# Side-chain chemistry at the interface of a minibinder and a Fis family regulator

A protein surface that mixes aliphatic side chains, charges and accessible backbone poses a double problem: a binder must shield the nonpolar groups from water while leaving the polar ones with suitable partners. The site considered here, on a bacterial Fis family transcriptional regulator, is such a surface, formed by helices and adjoining loops. Every structure and every effect on binding described below is a computational prediction, not a measurement.

Target sequence: MSERHLPPHEVVRAWRQRQLPHPSPPALLDLFERGFQALWRRGRSALGEVTLVVILERVLQRVVQAHPHLSALAVTSEGLRFEGLHPVVAELDPERLEESLVVLVEEWLRVLGALTGEVLSAALREELLAVERPAVEGTRHPR

Starting binder: SRLEREARRALERALEEISEIGRRLNREAAELLERAKNGKQRERAKDRAFRRIESAQEVFRRLSRELDEAERRIERRARRQ

Backbone model:
């Protein structure tokens, strides 16, 4: 039933378990960037990009308090930009990096759900679960 | 059946209202941000826009319950007996 939406933790856990178990830091960022873009596109169709910018900036502010490296992310009208994070991920513990990105997606889903009475939650879940890591991308440049 | 048609109309009405609220919220946020002339005004505009989004929560909650009820009625009709 749509009244019993999966909590964000369970959605993100299910999504992450479908992916390779130990991605390189660049592959991890690509996976999460694509996940955020899927959520962004679906949210934009319902609420518009300006509304999403306002919400995501608030979400990012909250998450940055516990995960300061995420301040390198930028919220734009086209979604969340990961370019600022790439130069610093080599200095981060990979497990802490992944944990912070999971927390951010969970908080994004939680806040969108709360603000919209869960009206979008099933569609957002479907969009996120459809995102898969390209299996070929890491093998094209074997150097 | 008559009940299924009523459920489909209720679903369509709820989806249309959700879409209208989303467009209104986006337009209001854009107008607030467009009027800001500096960083302080922009931050205040973002805060005002966020509060408008929060104020729509109760309407969204009502529509979400209407959507769920309509979907349950349609799902019951789709099952074989």
């Amino acid at each position: 039933m749509s009244e019993r939406h999966l909590p964000p933790h369970e959605v993100v856990r299910a999504w992450r378990q479908r992916q390779l178990p130990h991605p390189s830091p660049p592959a991890l960022l690509d996976l999460f960037e694509r996940g955020f873009q899927a959520l962004w596109r679906r949210g934009r169709s319902a609420l518009g990009e300006v509304t999403l910018v306002v919400i995501l900036e608030r979400v990012l502010q909250r998450v940055v308090q516990a995960h300061p490296h995420l301040s390198a992310l930028a919220v734009t009208s086209e979604g969340l930009r990961f370019e600022g994070l790439h130069p610093v991920v080599a200095e981060l513990d990979p497990e802490r990096l992944e944990e912070s990105l999971v927390v951010l997606v969970e908080e994004w889903l939680r806040v969108l759900g709360a603000l919209t009475g869960e009206v979008l939650s099933a569609a957002l879940r479907e969009e996120l679960l459809a995102v898969e890591r390209p299996a070929v991308e890491g093998t094209r440049h074997p150097r | 059946s008559r009940l299924e048609r009523e459920a489909r109309r209720a679903l369509e009405r709820a989806l249309e209202e959700i879409s209208e609220i989303g467009r209104r919220l986006n337009r209001e946020a854009a107008e607030l941000l467009e009027r800001a002339k500096n960083g302080k005004q922009r931050e205040r505009a973002k805060d005002r826009a966020f509060r408008r989004i929060e104020s729509a929560q109760e309407v969204f909650r009502r529509l979400s319950r209407e959507l769920d009820e309509a979907e349950r009625r349609i799902e019951r009709r789709a099952r074989r007996q």

The 81-residue binder meets the target with two helices. On the first, I18 rests on target V119, and N26 hydrogen-bonds to the backbone of target V50 and T51. On the second, F50 and I53 cover a largely nonpolar patch of target T51, V54, I55 and L115, while F60 lies against target T116. Binder K46 and D47 form salt bridges with target E57 and R58, respectively.

## The nonpolar patch and its borders

The first variant combines I18M, A49R and E54Q, and is expected to reduce affinity greatly relative to the starting design. The original residues touch target V119, V54 and L115, respectively, but the variant cannot be placed reliably, so its contacts are unknown. A long, charged arginine may suit target V54 poorly, although its effect cannot be separated from the others.

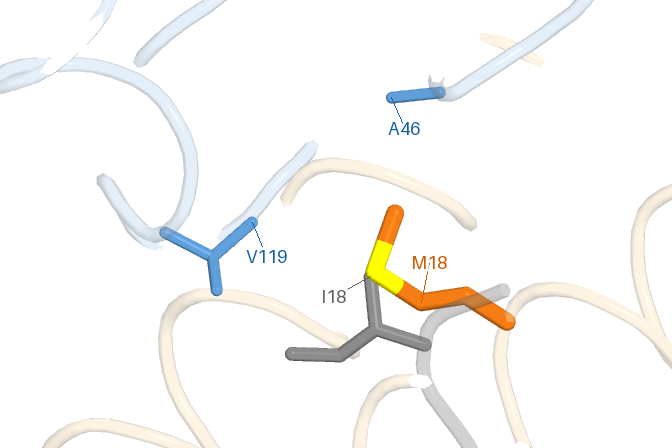
I18M near target A46 and V119, with the variant laid onto the earlier pose, the old side chain in gray, the new in orange and the target residues in blue. Here and below, any dashes link polar atoms that lie close in one sampled model; the discussion ignores those that don't recur across predictions.

With D47N, I53T and Q57M, the modelled interaction gets much weaker. The salt bridge to target R58 becomes a hydrogen bond, and the smaller, more polar T53 keeps target L115 but loses T51 and I55. Binder M57 also touches L115, yet cannot supply glutamine's hydrogen bond to the backbone of target A114. New contacts elsewhere apparently do not compensate.

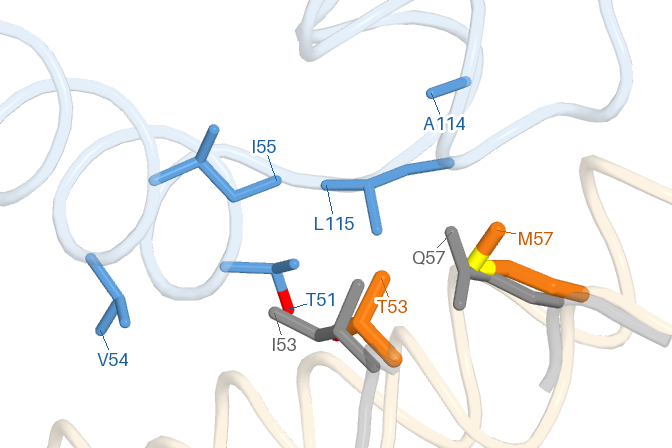
I53T and Q57M beside target T51, V54, I55, A114 and L115.

Pairing F50G with I53T is predicted to cut affinity sharply. No dependable complex emerges. Glycine removes the ring that covered target V54, I55, R58 and L115, so the two changes together probably leave too little nonpolar surface to bury the patch.

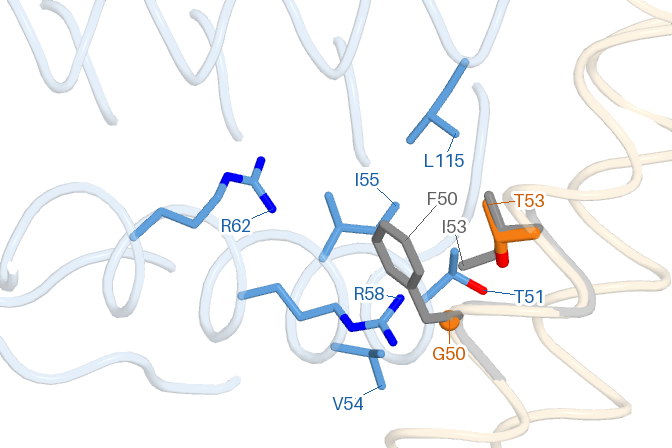
F50G and I53T facing target T51, V54, I55, R58 and L115.

F60S, S64L and L67M give a far weaker modelled interaction, with no well-defined binding geometry. The changes remove the ring lying on target T116 and the serine bonded to the backbone of target G117, and either loss could matter. Binder L67 has no steady partner in the starting design.

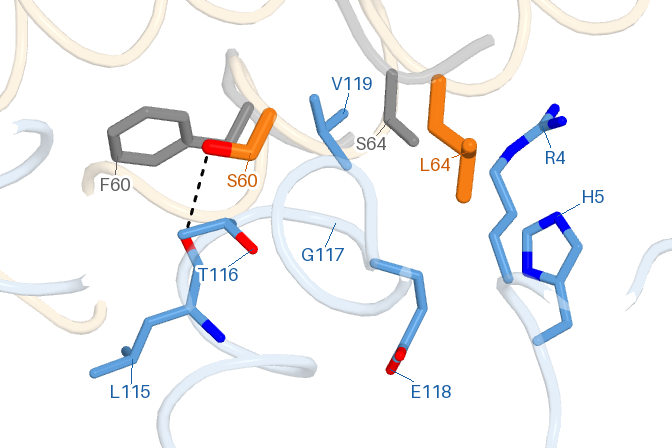
F60S and S64L near target R4, L115, T116, G117 and V119.

F50W with S64G is expected to enhance affinity. Tryptophan meets the same target residues as phenylalanine (V54, I55, R58 and L115), and its larger ring may cover them more fully. Glycine gives up the hydrogen bond to target G117 but may permit a closer approach: binder L15 now reaches target V119 and L120, and binder F60 reaches target L115. Neither change is tested alone, and both are carried forward in the best design so far.

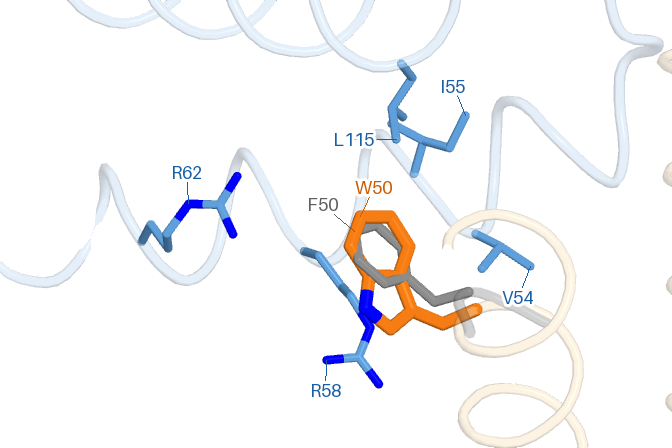
F50W against target V54, I55, R58 and L115.

## The first helix and its neighbours on the second

Adding A29W and R61S makes the modelled interaction much weaker. Alanine sits against target V50, whereas tryptophan only grazes it, and the backbone of binder N26 loses a hydrogen bond to target T51. Binder L67 also parts from target V119. Position 61 scarcely meets the target before or after, which suggests that the bulky ring is the greater problem.

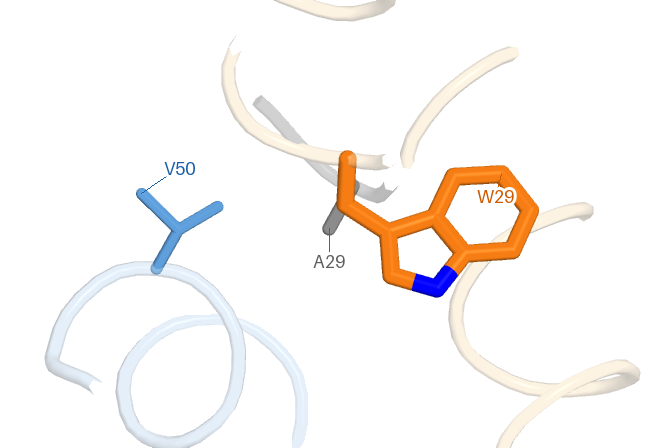
A29W beside target V50.

A large loss of affinity is predicted for S19N, A29F and I53V. Binder N19, like serine, hardly reaches target S45 and A46, while position 29 shifts from target V50 to T51. Valine, one carbon smaller than isoleucine, retains target L115 but loses T51, V54 and I55. As threonine behaves similarly, position 53 seems to need reach as well as hydrophobicity.

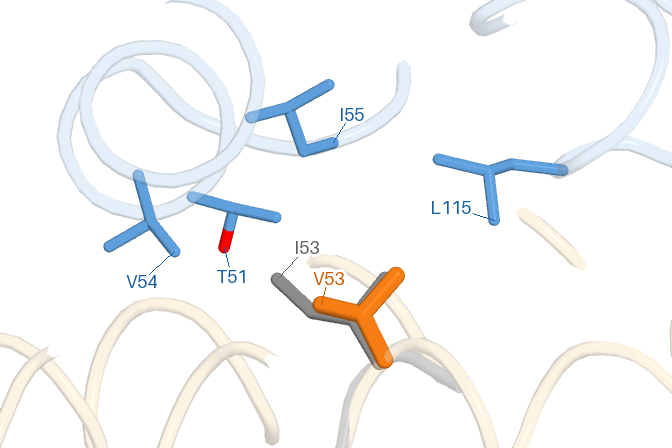
I53V facing target T51, V54, I55 and L115.

The modelled interaction gets stronger with I18V, S19T and Q57A. Binder V18 keeps target V119 while releasing T116, and T19 now rests on target A46, plausibly through its added methyl group. Binder A57 forgoes the hydrogen bond to target A114 but still touches L115, and binder F60 gains target L47. A closer nonpolar fit may outweigh the lost polar contact. All three changes join F50W and S64G in the best design so far.

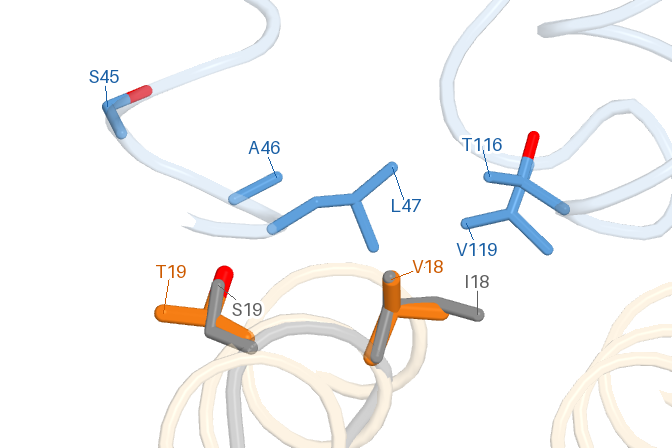
I18V and S19T near target S45, A46, L47, T116 and V119.

## Target loops and the charged rim

R24K and R61I leave predicted affinity essentially unchanged, and neither is retained. Position 24 has no steady target contact with either residue, and position 61 only brushes target A114 and G117 after the change, much as before. Exchanging a charge for a hydrocarbon probably matters little at so marginal a position.

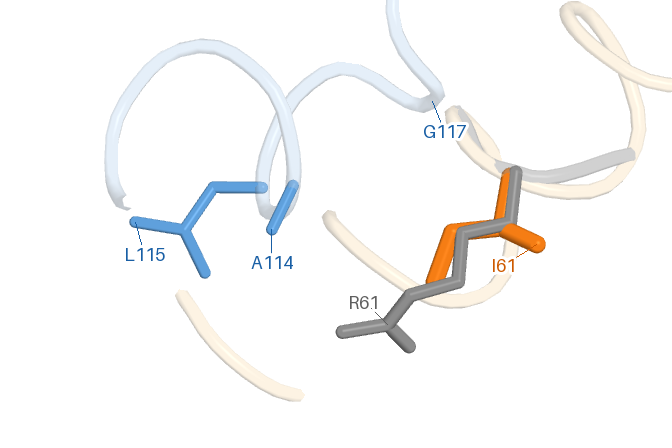
R61I near target A114, L115 and G117.

Together, N26S, L67M and E71A are expected to reduce affinity greatly. Asparagine hydrogen-bonds to the backbone of target V50 and T51 and to the T51 side chain; the shorter serine supports only part of that network. Alanine abolishes the salt bridge from binder E71 to target R4 and its hydrogen bond to target S2. Binder M67 adds contact with target V119, apparently too little to offset these polar losses.

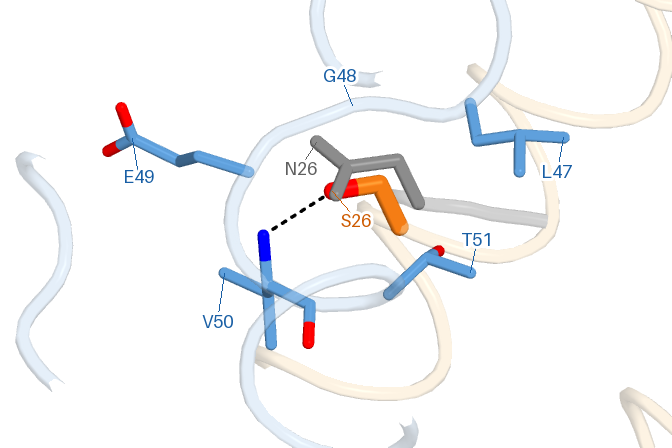
N26S beside target G48, E49, V50 and T51.

With F60M and R61Y, the modelled interaction stays about as strong, and the best design so far stands. Methionine keeps target T116 but loses L47 and L115, while tyrosine merely skims target G117. An aromatic ring thus appears dispensable at position 60 when another sizeable nonpolar group replaces it.

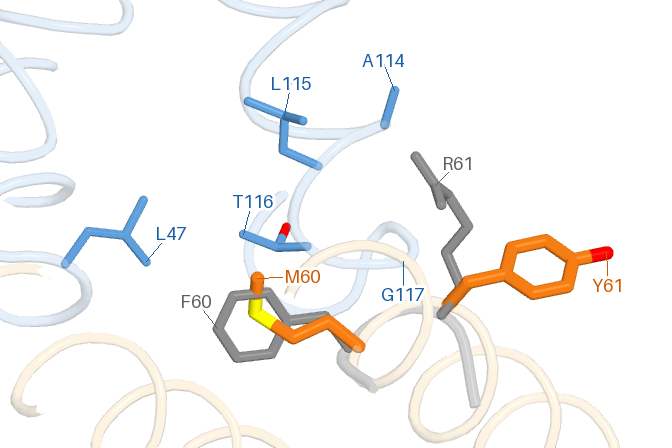
F60M and R61Y near target L47, L115, T116 and G117.

Predicted affinity falls steeply with K46N and G64L. Neutral N46 trades the salt bridge with target E57 for hydrogen bonds to E57 and R58. Leucine adds contacts with target R4, G117 and E118, but binder F60 loses target L47. The lost charge pair, or bulk wedged against the target loop, could explain why these added contacts bring no net benefit.

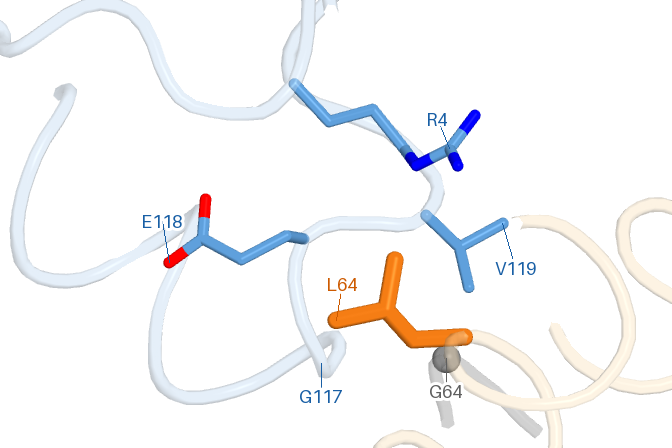
G64L against target R4, G117, E118 and V119.

L11F, K46R and L67F weaken the modelled interaction, though less severely. Arginine preserves the salt bridge with target E57, F67 still lies on target R4, and F11 remains peripheral. The cost may be indirect, since binder L15 loses target V119 and L120, and binder F60 loses target L47.

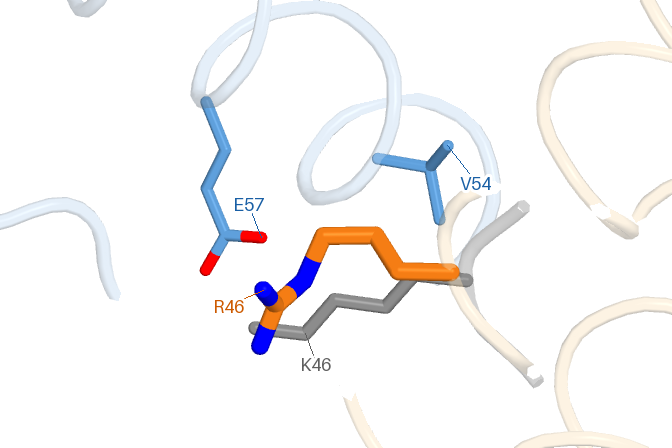
K46R beside target V54 and E57.

N26E, F60M and R61K have little net effect on expected affinity and are not carried forward. Glutamate preserves asparagine's hydrogen bonds and adds one to the backbone of target E49. These target residues begin a helix, where free backbone NH groups generally welcome a carboxylate. Binder M60 again keeps only target T116, and K61 touches target G117, so small gains and losses may cancel.

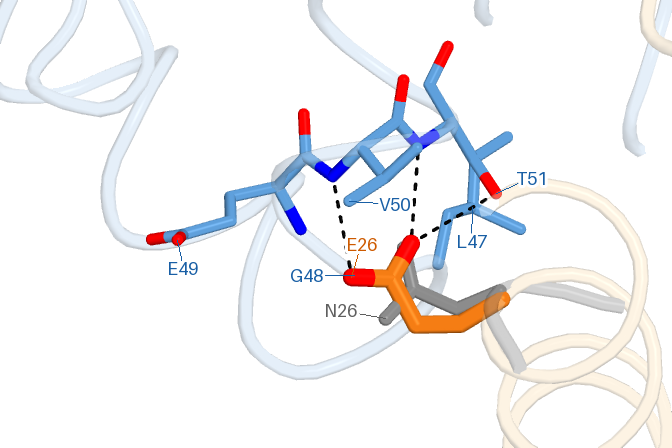
N26E beside target G48, E49, V50 and T51.

## Packing across the two-helix face

The variant carrying T19K and I53H has a much weaker modelled interaction. Lysine still touches target A46 but brings a positive charge close to target R42. The polar, planar histidine makes only glancing contact with the patch that isoleucine covered, and binder W50 loses target V54. Both repulsion and disturbed packing are plausible causes.

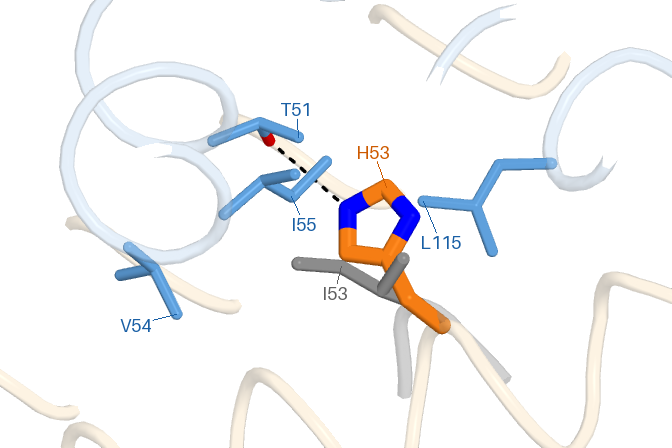
I53H facing target T51, V54, I55 and L115.

A14G with L67D is expected to reduce affinity substantially. Glycine lacks the methyl group that rested on target V119 and also tends to destabilize helices. Aspartate replaces leucine's packing against target R4 with a hydrogen bond from its own backbone, and no salt bridge appears despite the complementary charges.

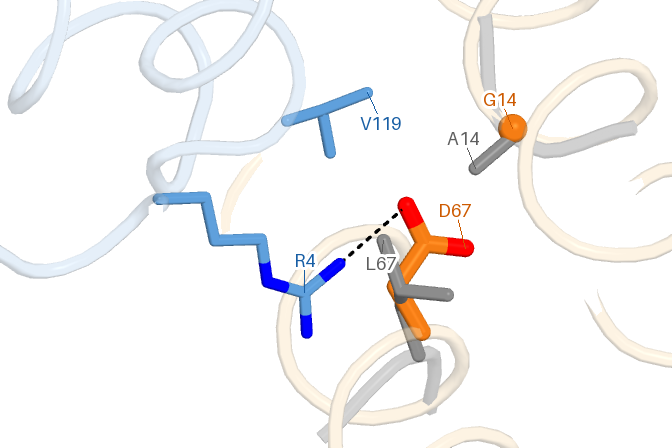
A14G and L67D near target V119 and R4.

For G22V, W50T and L67Q, the computed interaction is far weaker, and the binder's placement is uncertain. Threonine is probably too small to replace tryptophan over the nonpolar patch. Valine may also crowd target A46 and L47, which binder G22 only just meets, while the fate of the contact between position 67 and target R4 is unknown.

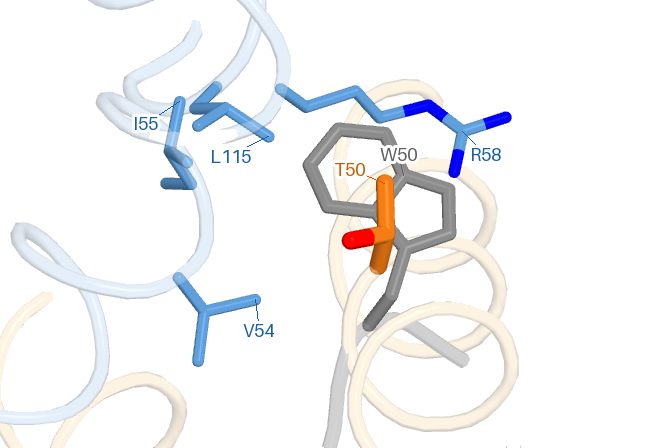
W50T facing target V54, I55, R58 and L115.

N26Y and F60E bring a large predicted drop in affinity, with no trustworthy model of the complex. Tyrosine may be too bulky for the backbone site that accepts asparagine or glutamate. At position 60, glutamate would put a charge against target L47, L115 and T116, with no countercharge among them.

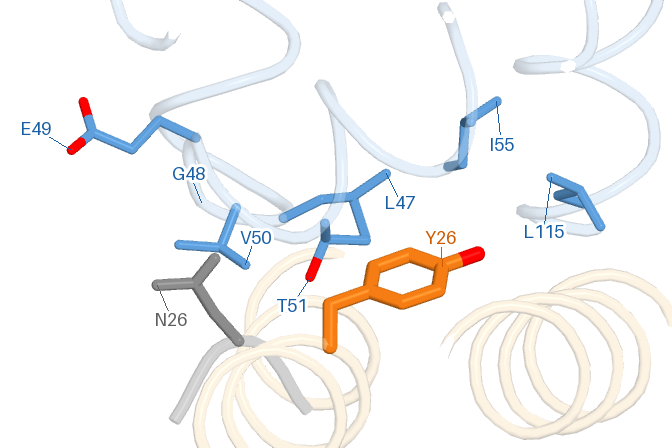
N26Y near target G48, E49, V50 and T51, with the variant laid onto the earlier pose.

The modelled interaction gets much weaker with L25F and A57Y. Phenylalanine largely loses leucine's contact with target T51, and tyrosine lies on target A114 instead of L115. Binder I53 also loses target V54 and I55, suggesting that the larger side chains disturb the central packing.

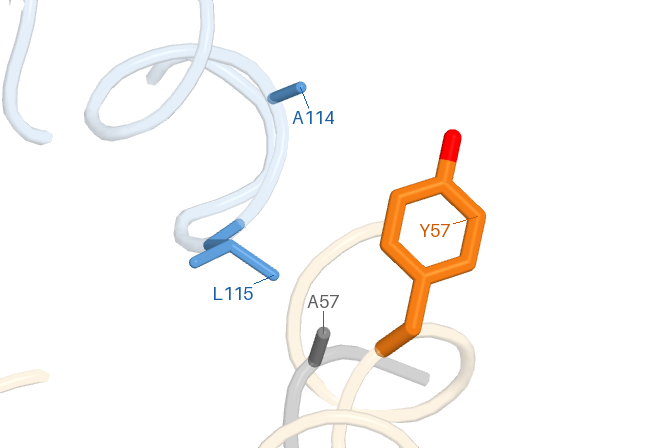
A57Y beside target A114 and L115.

## The interface as a whole

The best design overall carries I18V, S19T, F50W, Q57A and S64G, and its predicted interaction is far stronger than that of the starting design.

Final binder: SRLEREARRALERALEEVTEIGRRLNREAAELLERAKNGKQRERAKDRAWRRIESAAEVFRRLGRELDEAERRIERRARRQ

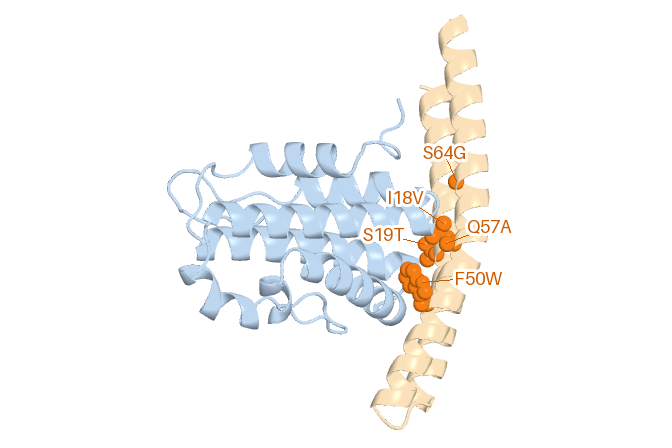
The final complex, with the target in pale blue, the binder in pale orange and the side chains that differ from the start as orange spheres.

Because every variant combines changes, the preferences of single positions remain inferences. The predictions favor a nonpolar centre, with a large aromatic residue at binder position 50 and isoleucine at 53 covering target V54, I55 and L115. Phenylalanine or methionine suits position 60. Binder A14, L15 and V18 supply aliphatic cover for target V119, and binder T19 meets target A46.

Around this centre, the models favor asparagine or glutamate at binder position 26 to bond with the target backbone, together with complementary charges: binder K46 opposite target E57, D47 opposite target R58, and D68 and E71 opposite target R4. Binder positions 29, 57 and 64 appear best kept small, whereas 24 and 61 tolerate some variation. The predictions disfavor shrinking positions 50 or 53, placing polar groups at 53 or 60, bringing a positive charge near target R42, and adding bulk where small residues already lie close to the target.